# Shaping a nanobody against SixA

The target is the phosphohistidine phosphatase SixA from Flavobacteriales.

Target sequence: MKELILFRHGKSRWDEQVEDHHRSINDRGIERTTAVAQYLQIHQDLNDYTLYSSTAKRAKQTAEISASIWSKKEIIYDEKLYTFSTSELVKWIKTIPTQNKIILFGHNPCFTHFINTFTDDYLDNLWTSGVAIMQFEQVEWSKLRKGKLKHLVNPKEILI

Starting nanobody, numbered sequentially along its chain: QVQLVESGGGLVQAGGSLRLSCAASGYTSGIALMGWFRQAPGKEREGVAAMLLRSGKPLYADSVKGRFTISRDKGKNTVYLQMDSLKPEDTATYYCAAFDTKLLGPGGLQWGQGTQVTVSS

Predicted structure:
């Protein structure tokens, strides 16, 4: 059983004069990411998950907040995860060799499109700081097929 | 660095109540979340309740929702856990934890030393 968690980066700032790769998350993004990460800490067993992140600053910040809350010691950064393309995301996922449980910090639209392609569910949009938890029956990531969307975490719904 | 000091643990009969306190001192301006974890002997530490300090919004584990209430003092860096309708399965060491957005890194939350809660039948 393979498990994949997609964690979209927190909401970006608009007041920086930087290239997209270097854009930071804003205060709302920090709050929503903190809330979602703590929600997962309470409601999901995260012990066996390996953390991967896009190298974009906003994804790094989202991953660091989350890893701090989850007491995870390692985040694996990969430039190839800085992608908006669903085909590039799928290609990357199929290269994962042995880990059964993966968390990816990354970007739309490829995260939303991946969910719609690889589950029987349909989303208009995976929110910033939003999370999708999916399970796949394939033994190897290289043989990825349709799986199940187990849980969808909307930051607005957990902020009362 | 932040220091966390818990108090209010003890022995109580099932159905009873306890109130835990956690006082934070030191550099507290970057704390975005304070909360409570618990660990029973032979079990992994689990999250119980947390408060997002900017919004004041609480999060609860399903096992304590409706029985436990997290709150804080305005103007103090102290959070409380009111524990009502206690059950023997709530017996654990309760740890206060804080997340500081200015101290990001692998390795986790800032932790208190813990306070024992024992619920007898």
């Amino acid at each position: 059983m393979k498990e994949l968690i997609l964690f979209r980066h927190g909401k970006s700032r608009w007041d920086e004069q930087v290239e997209d790769h270097h854009r930071s998350i804003n205060d709302r993004g920090i709050e929503r990411t903190t809330a979602v990460a703590q929600y997962l800490q309470i409601h999901q067993d995260l012990n066996d998950y390996t953390l991967y992140s896009s190298t974009a600053k906003r994804a790094k910040q989202t991953a660091e907040i989350s890893a701090s809350i989850w007491s995870k010691k390692e985040i694996i950064y990969d430039e190839k995860l800085y992608t908006f393309s669903t085909s590039e995301l799928v290609k990357w996922i199929k290269t994962i060799p042995t880990q059964n449980k993966i968390i990816l910090f990354g970007h739309n639209p490829c995260f939303t499109h991946f969910i719609n392609t690889f589950t029987d569910d349909y989303l208009d949009n995976l929110w910033t700081s939003g999370v999708a938890i999916m399970q796949f029956e394939q033994v190897e990531w290289s043989k990825l097929r349709k799986g199940k969307l187990k849980h969808l975490v909307n930051p607005k719904e957990i902020l009362i | 660095q932040v220091q966390l000091v818990e108090s209010g643990g003890g022995l109580v009969q099932a159905g009873g109540s306890l109130r835990l306190s956690c006082a934070a001192s030191g550099y507290t301006s970057g704390i975005a979340l304070m909360g409570w974890f618990r660990q029973a002997p032979g079990k992994e530490r689990e999250g119980v309740a947390a408060m997002l300090l900017r919004s004041g919004k609480p999060l609860y584990a399903d096992s304590v929702k409706g029985r436990f209430t997290i709150s804080r003092d305005k103007g103090k860096n102290t959070v409380y856990l009111q524990m009502d309708s206690l059950k023997p399965e709530d017996t654990a060491t309760y740890y206060c934890a804080a997340f500081d957005t200015k101290l990001l890194g692998p390795g986790g939350l800032q932790w208190g030393q813990g306070t024992q809660v024992t619920v007898s039948s």

Every structure here, and every verdict on whether binding rises, falls or holds, is computed rather than measured.

## F99I

In the binder's CDR3, F99 rests against the target's helical residues T34, I65, S68 and I69. Following F99I, how does the mutant compare with the starting design?

It is predicted to bind far worse, and F99 stays. No reliable bound arrangement emerges. Isoleucine keeps the position hydrophobic, so side-chain shape probably matters here.

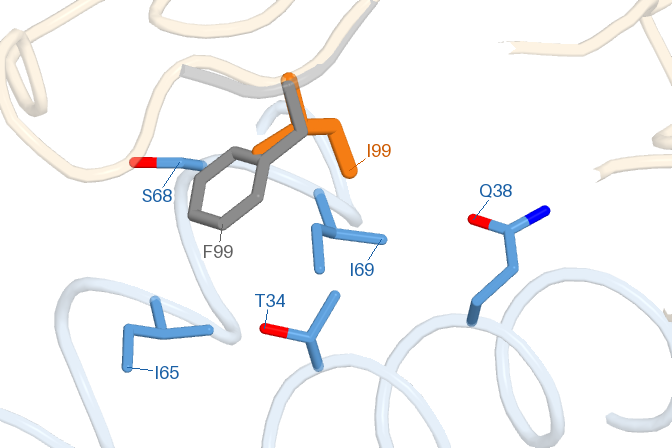
F99I laid onto the earlier pose, with the old side chain gray, the new one orange, and target residues T34, Q38, I65, S68 and I69 blue. In every panel, a dashed line is a polar contact in that particular model; a bond that most other predictions lack is treated as absent in the text.

## P58E

The binder's P58, in CDR2, makes no lasting contact with the target. Is P58E expected to enhance or reduce affinity?

It is expected to enhance it, and this mutant becomes the current lead. E58 only grazes the target's I158, too little to explain the gain. Replacing a rigid proline may help the neighboring backbone settle.

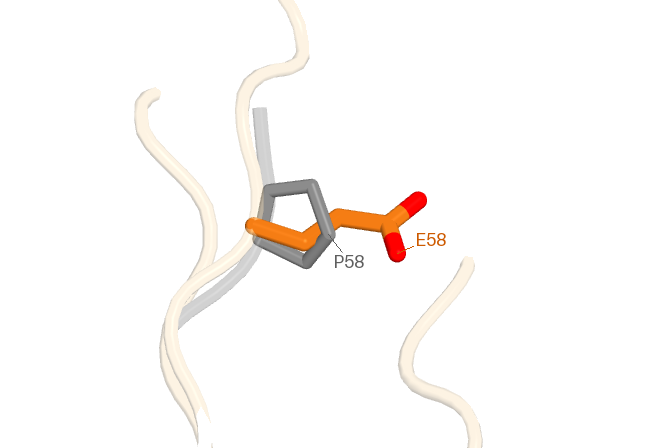
P58E, with no target residue close enough to be drawn.

## A32I

A32, in the binder's CDR1, also lacks a steady partner. Would A32I strengthen the grip on the target?

Yes, the modelled grip is stronger, and I32 joins E58 in the current lead. The new side chain lies against the target's T34, plausibly reaching nonpolar surface that alanine is too short to cover.

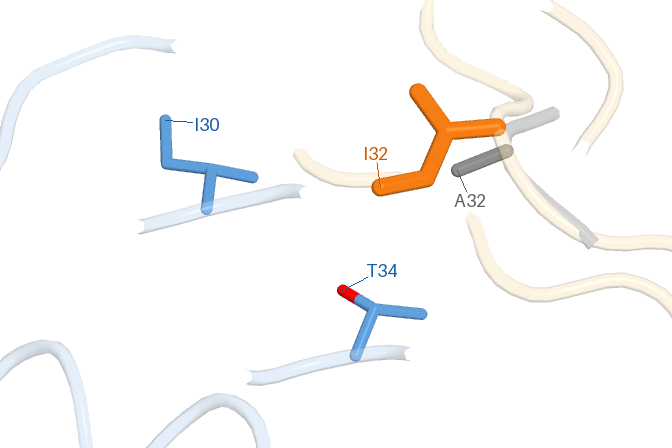
A32I beside target residues I30 and T34.

## I32T/L59R

The binder's I32 now touches target T34, while its L59, in CDR2, sits against target Q38. What is I32T/L59R likely to do to binding?

It is likely to diminish it sharply, so neither edit is kept. The mutant cannot be placed on the target with confidence. Threonine may weaken the nonpolar contact, or arginine may bring a charge where it is hard to accommodate; the pair leaves the cause open.

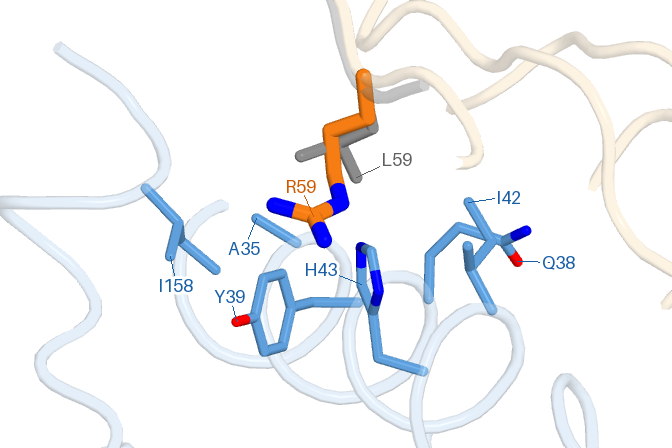
L59R laid onto the earlier pose, near target residues including Q38, Y39 and I42.

## L52N

L52, in the binder's CDR2, covers the target's T34 and A35. Does L52N strengthen or weaken the complex?

It greatly weakens the predicted complex, and L52 stays. No convincing binding mode remains. Asparagine is close to leucine in size, but its amide needs hydrogen bonds, which the methyl groups of this patch cannot supply. Burying it is probably costly.

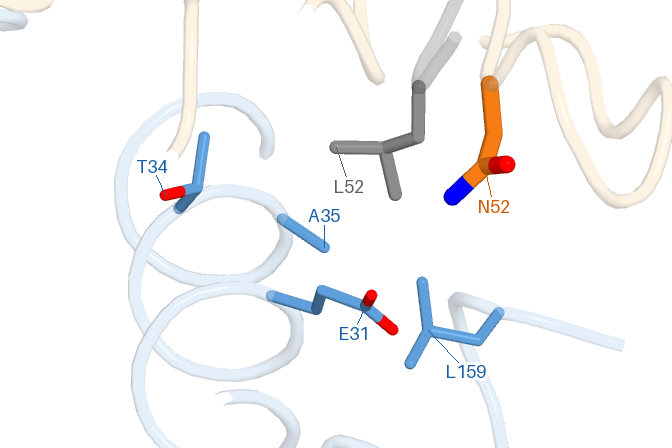
L52N with target residues E31, T34, A35 and L159.

## F99Y/G108V

Back in CDR3, the binder's F99 contacts target T34, I65, S68 and I69, and its G108 just brushes S68. After F99Y/G108V, how does binding compare with that of the current lead?

It is computed to be much worse, and both edits are dropped. The mutant has no dependable placement. The added hydroxyl could be poorly accommodated, or valine could restrict a loop that needs glycine's flexibility.

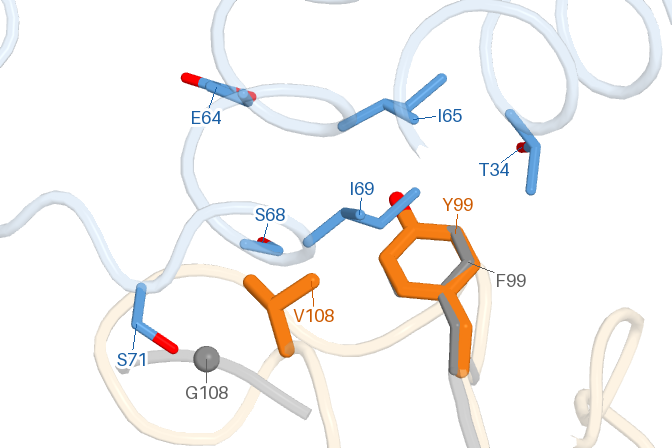
F99Y/G108V laid onto the earlier pose, near target residues including T34, I65, S68 and I69.

## I32P/L104R

The binder's I32 leans on target T34, and its L104, in CDR3, on target I65. Should we expect I32P/L104R to raise or lower affinity?

We should expect a steep fall, which leaves the current lead unchanged. No well-defined complex is found. Two aliphatic contacts are altered at once: proline may distort CDR1, and arginine may be a poor neighbor for the hydrophobic I65. Either could be responsible.

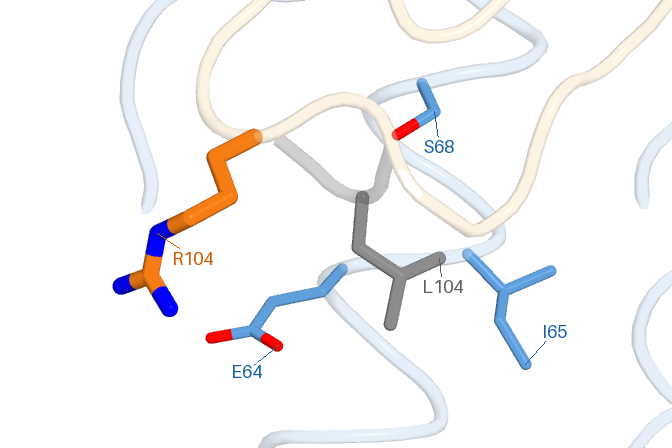
L104R laid onto the earlier pose, beside target residues E64, I65 and S68.

## F99Y

This time the binder's G108 is left alone, and only the ring facing target T34, I65, S68 and I69 changes. Would F99Y alone tighten the grip?

No, the predicted grip is far weaker, and F99 is retained. Again the binder finds no clear position, so tyrosine does harm without help from G108V. Its hydroxyl may lack room or a hydrogen-bond partner at the far end of the ring.

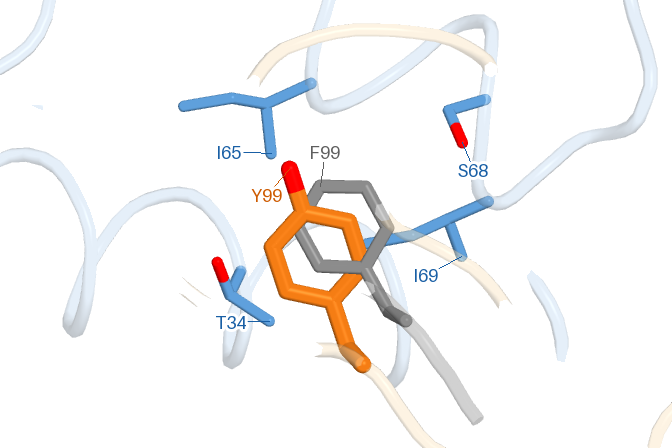
F99Y among target residues T34, I65, S68 and I69.

## L59M

The binder's L59 lies against the target's Q38. What is L59M likely to do to binding?

Likely very little, so the current lead keeps leucine. M59 contacts target Q38 and Y39, and the binder's R54 gains a salt bridge to target E31. Methionine seems an adequate nonpolar substitute of similar size, but additional contacts need not make a better design.

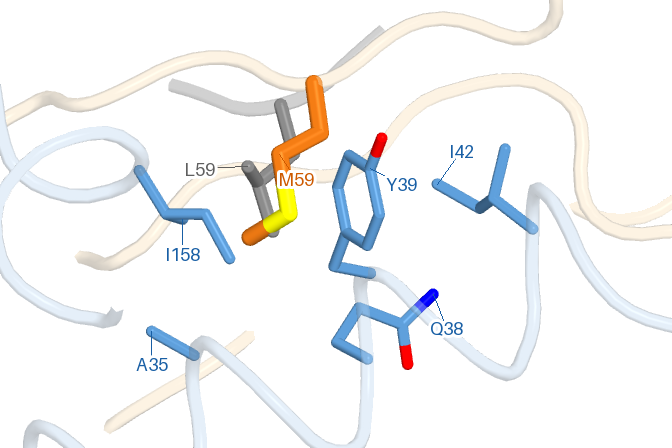
L59M with target residues A35, Q38, Y39, I42 and I158.

## R54N/S55D

In the current lead, the CDR2 residues R54 and S55 each only skim the target's E31. Does R54N/S55D make the complex stronger or weaker?

Much weaker, by prediction, and the edits are discarded. No trustworthy bound structure results. Together they remove a positive charge and add a negative one beside a glutamate, so repulsion is a reasonable explanation, although neither edit is tested alone.

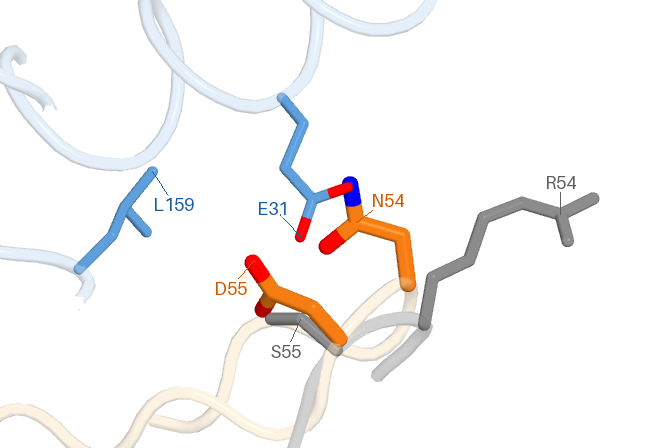
R54N/S55D laid onto the earlier pose, near target residues E31 and L159.

## F99D

Consider again the binder's F99, nestled against target T34, I65, S68 and I69. Following F99D, how does the mutant measure up to the current lead?

It is predicted to bind far less well and is set aside. Where it would sit is uncertain. A carboxylate beside two isoleucines would probably give up water without gaining a compensating charge partner.

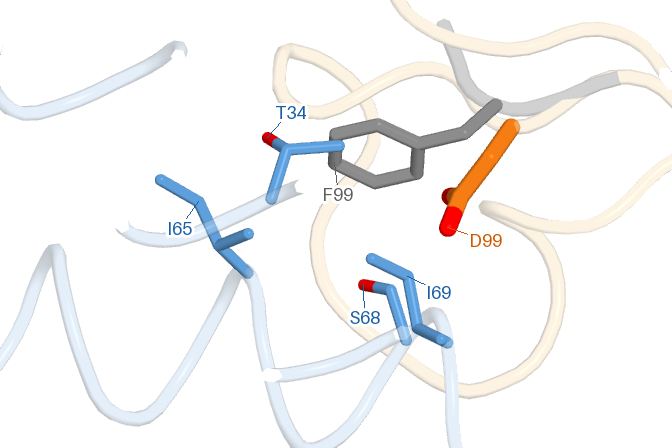
F99D laid onto the earlier pose, with target residues T34, I65, S68 and I69.

## F99T/L109Q

The binder's F99 shares target S68 and I69 with another CDR3 residue, L109, which touches I69 and forms a backbone-to-backbone hydrogen bond with S68. Is F99T/L109Q expected to enhance or reduce affinity?

It is expected to enhance it, and both edits enter the current lead. T99 touches only I69, and Q109 rests on S68 without the former hydrogen bond. Elsewhere, binder L33 reaches target I69, binder P106 meets target A67, and binder G105 gains a backbone-to-backbone hydrogen bond with target E64.

A small, uncharged residue at 99 may let the loops reseat, with glutamine perhaps assisting. Neither edit can be credited separately.

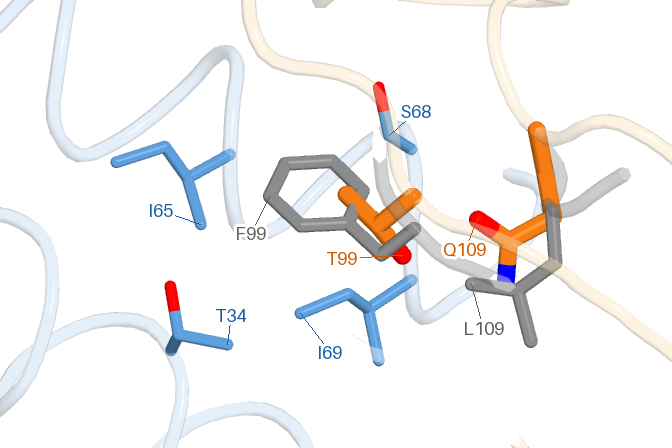
F99T/L109Q with target residues T34, I65, S68 and I69.

## L59H/L103F

The binder's L59 still contacts target Q38, while its L103, in CDR3, hardly reaches target S68. Would L59H/L103F give a firmer hold?

No, the modelled hold is much looser, and both leucines remain. H59 touches target A35 and hydrogen-bonds to the backbone of target I158, while binder K57 loses its own bond to that backbone. F103 stays marginal, and binder E44 gains a hydrogen bond to target N47. Histidine may displace a useful interaction while abandoning Q38, though F103 could also contribute.

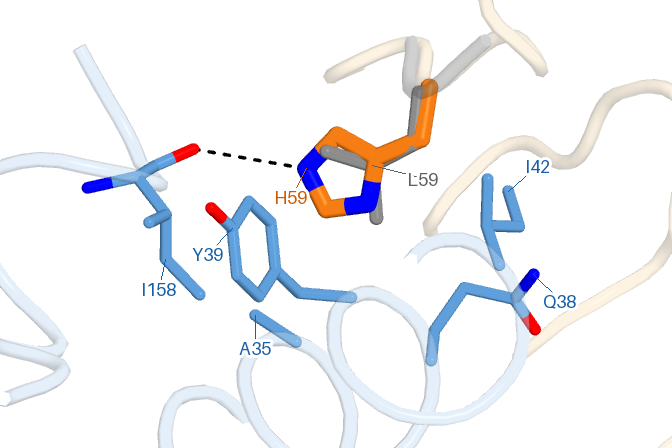
L59H with target residues A35, Q38, Y39, I42 and I158.

## T99M

The binder's T99 touches just I69 on the target. What is T99M likely to do to binding?

It is likely to diminish it greatly, so T99 stays. M99 reaches target I65, S68 and I69, and binder E44 gains a hydrogen bond to target N47. However, the binder's L33, L52 and Q109 lose their contacts with target I69, E31 and S68, respectively. The longer side chain appears to gain local contact at the expense of the wider fit.

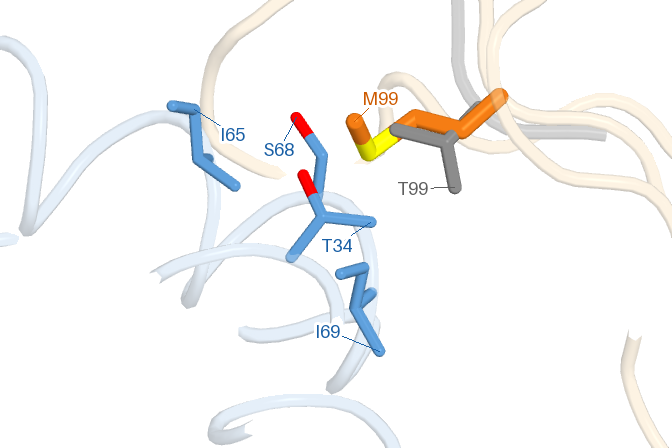
T99M among target residues T34, I65, S68 and I69.

## S55A/Q109K

In the current lead, S55 hydrogen-bonds to target E31 and Q109 lies against target S68. Does S55A/Q109K strengthen or weaken the complex?

It is predicted to weaken it severely, and neither edit is carried forward. No credible docking emerges. Alanine removes the hydroxyl that can bond to E31, and lysine places a charge near S68 and I69; either change, or both, might account for the loss.

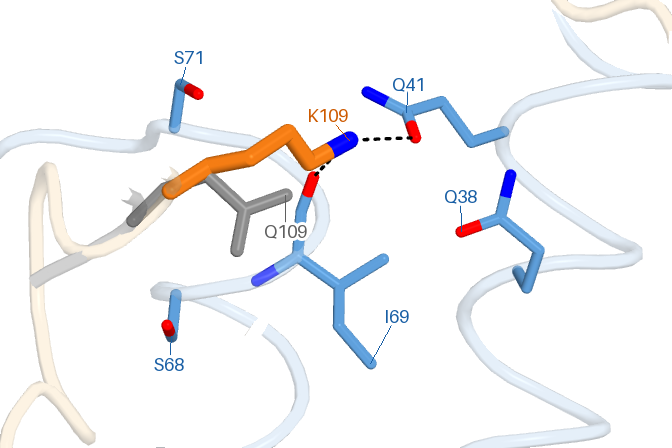
Q109K with target residues Q38, Q41, S68, I69 and S71.

## G105L

G105, in the binder's CDR3, uses its backbone to hydrogen-bond with target S68 and with the backbone of target E64. Following G105L, how does the mutant compare with the current lead?

Its computed binding is far worse, and glycine stays. The binder has no settled position on the target. Such a close backbone approach probably leaves no room for leucine, or needs a turn that glycine adopts more easily.

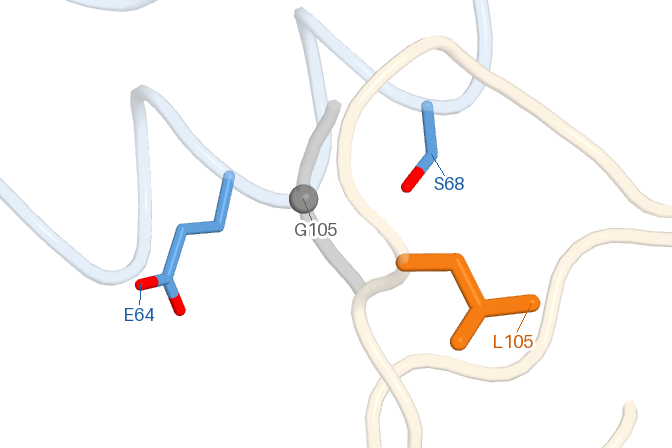
G105L laid onto the earlier pose, beside target residues E64 and S68.

## P58E/A32I/F99T/L109Q

The best design overall carries these four edits. It is predicted to bind far better than the starting nanobody, and its interface is modelled with confidence.

Final sequence: QVQLVESGGGLVQAGGSLRLSCAASGYTSGIILMGWFRQAPGKEREGVAAMLLRSGKELYADSVKGRFTISRDKGKNTVYLQMDSLKPEDTATYYCAATDTKLLGPGGQQWGQGTQVTVSS

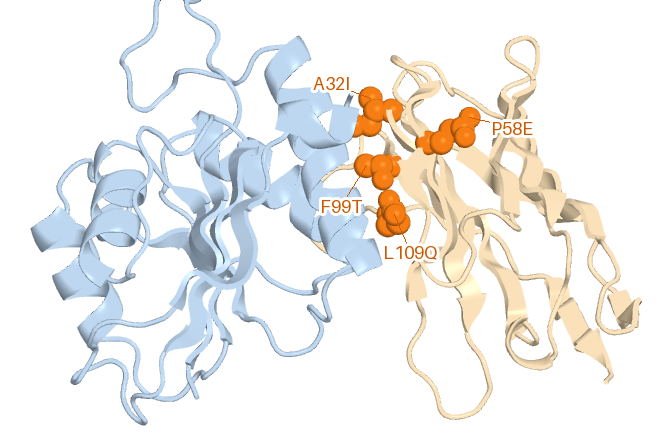
The whole final complex, with the target pale blue, the binder pale orange, and the side chains that differ from the start as orange spheres.

What, then, does this target want from a binder? The predictions favor nonpolar side chains along the target helix bearing T34, A35 and Q38: the binder's I32, L33 and L52, with leucine or methionine at 59. Nearby, binder S55 hydrogen-bonds to target E31, binder K57 bonds to the backbone of target I158 and I160, and glutamate is preferred to proline at binder position 58.

Along the target's E64 to I69 stretch, they favor a closely seated CDR3, with the small T99 paired with the neutral Q109, nonpolar contacts from L104 and P106, and glycine at 105 for backbone hydrogen bonds.

They disfavor asparagine at binder position 52, leucine at 105, and isoleucine, tyrosine, aspartate or methionine at 99 in the backgrounds tried. Less certainly, since these edits come in pairs, they warn against threonine or proline at 32, histidine at 59, positive charge at 59, 104 or 109, and negative charge facing target E31. Above all, they favor side chains that preserve the fit of the whole interface over those that merely add contacts of their own.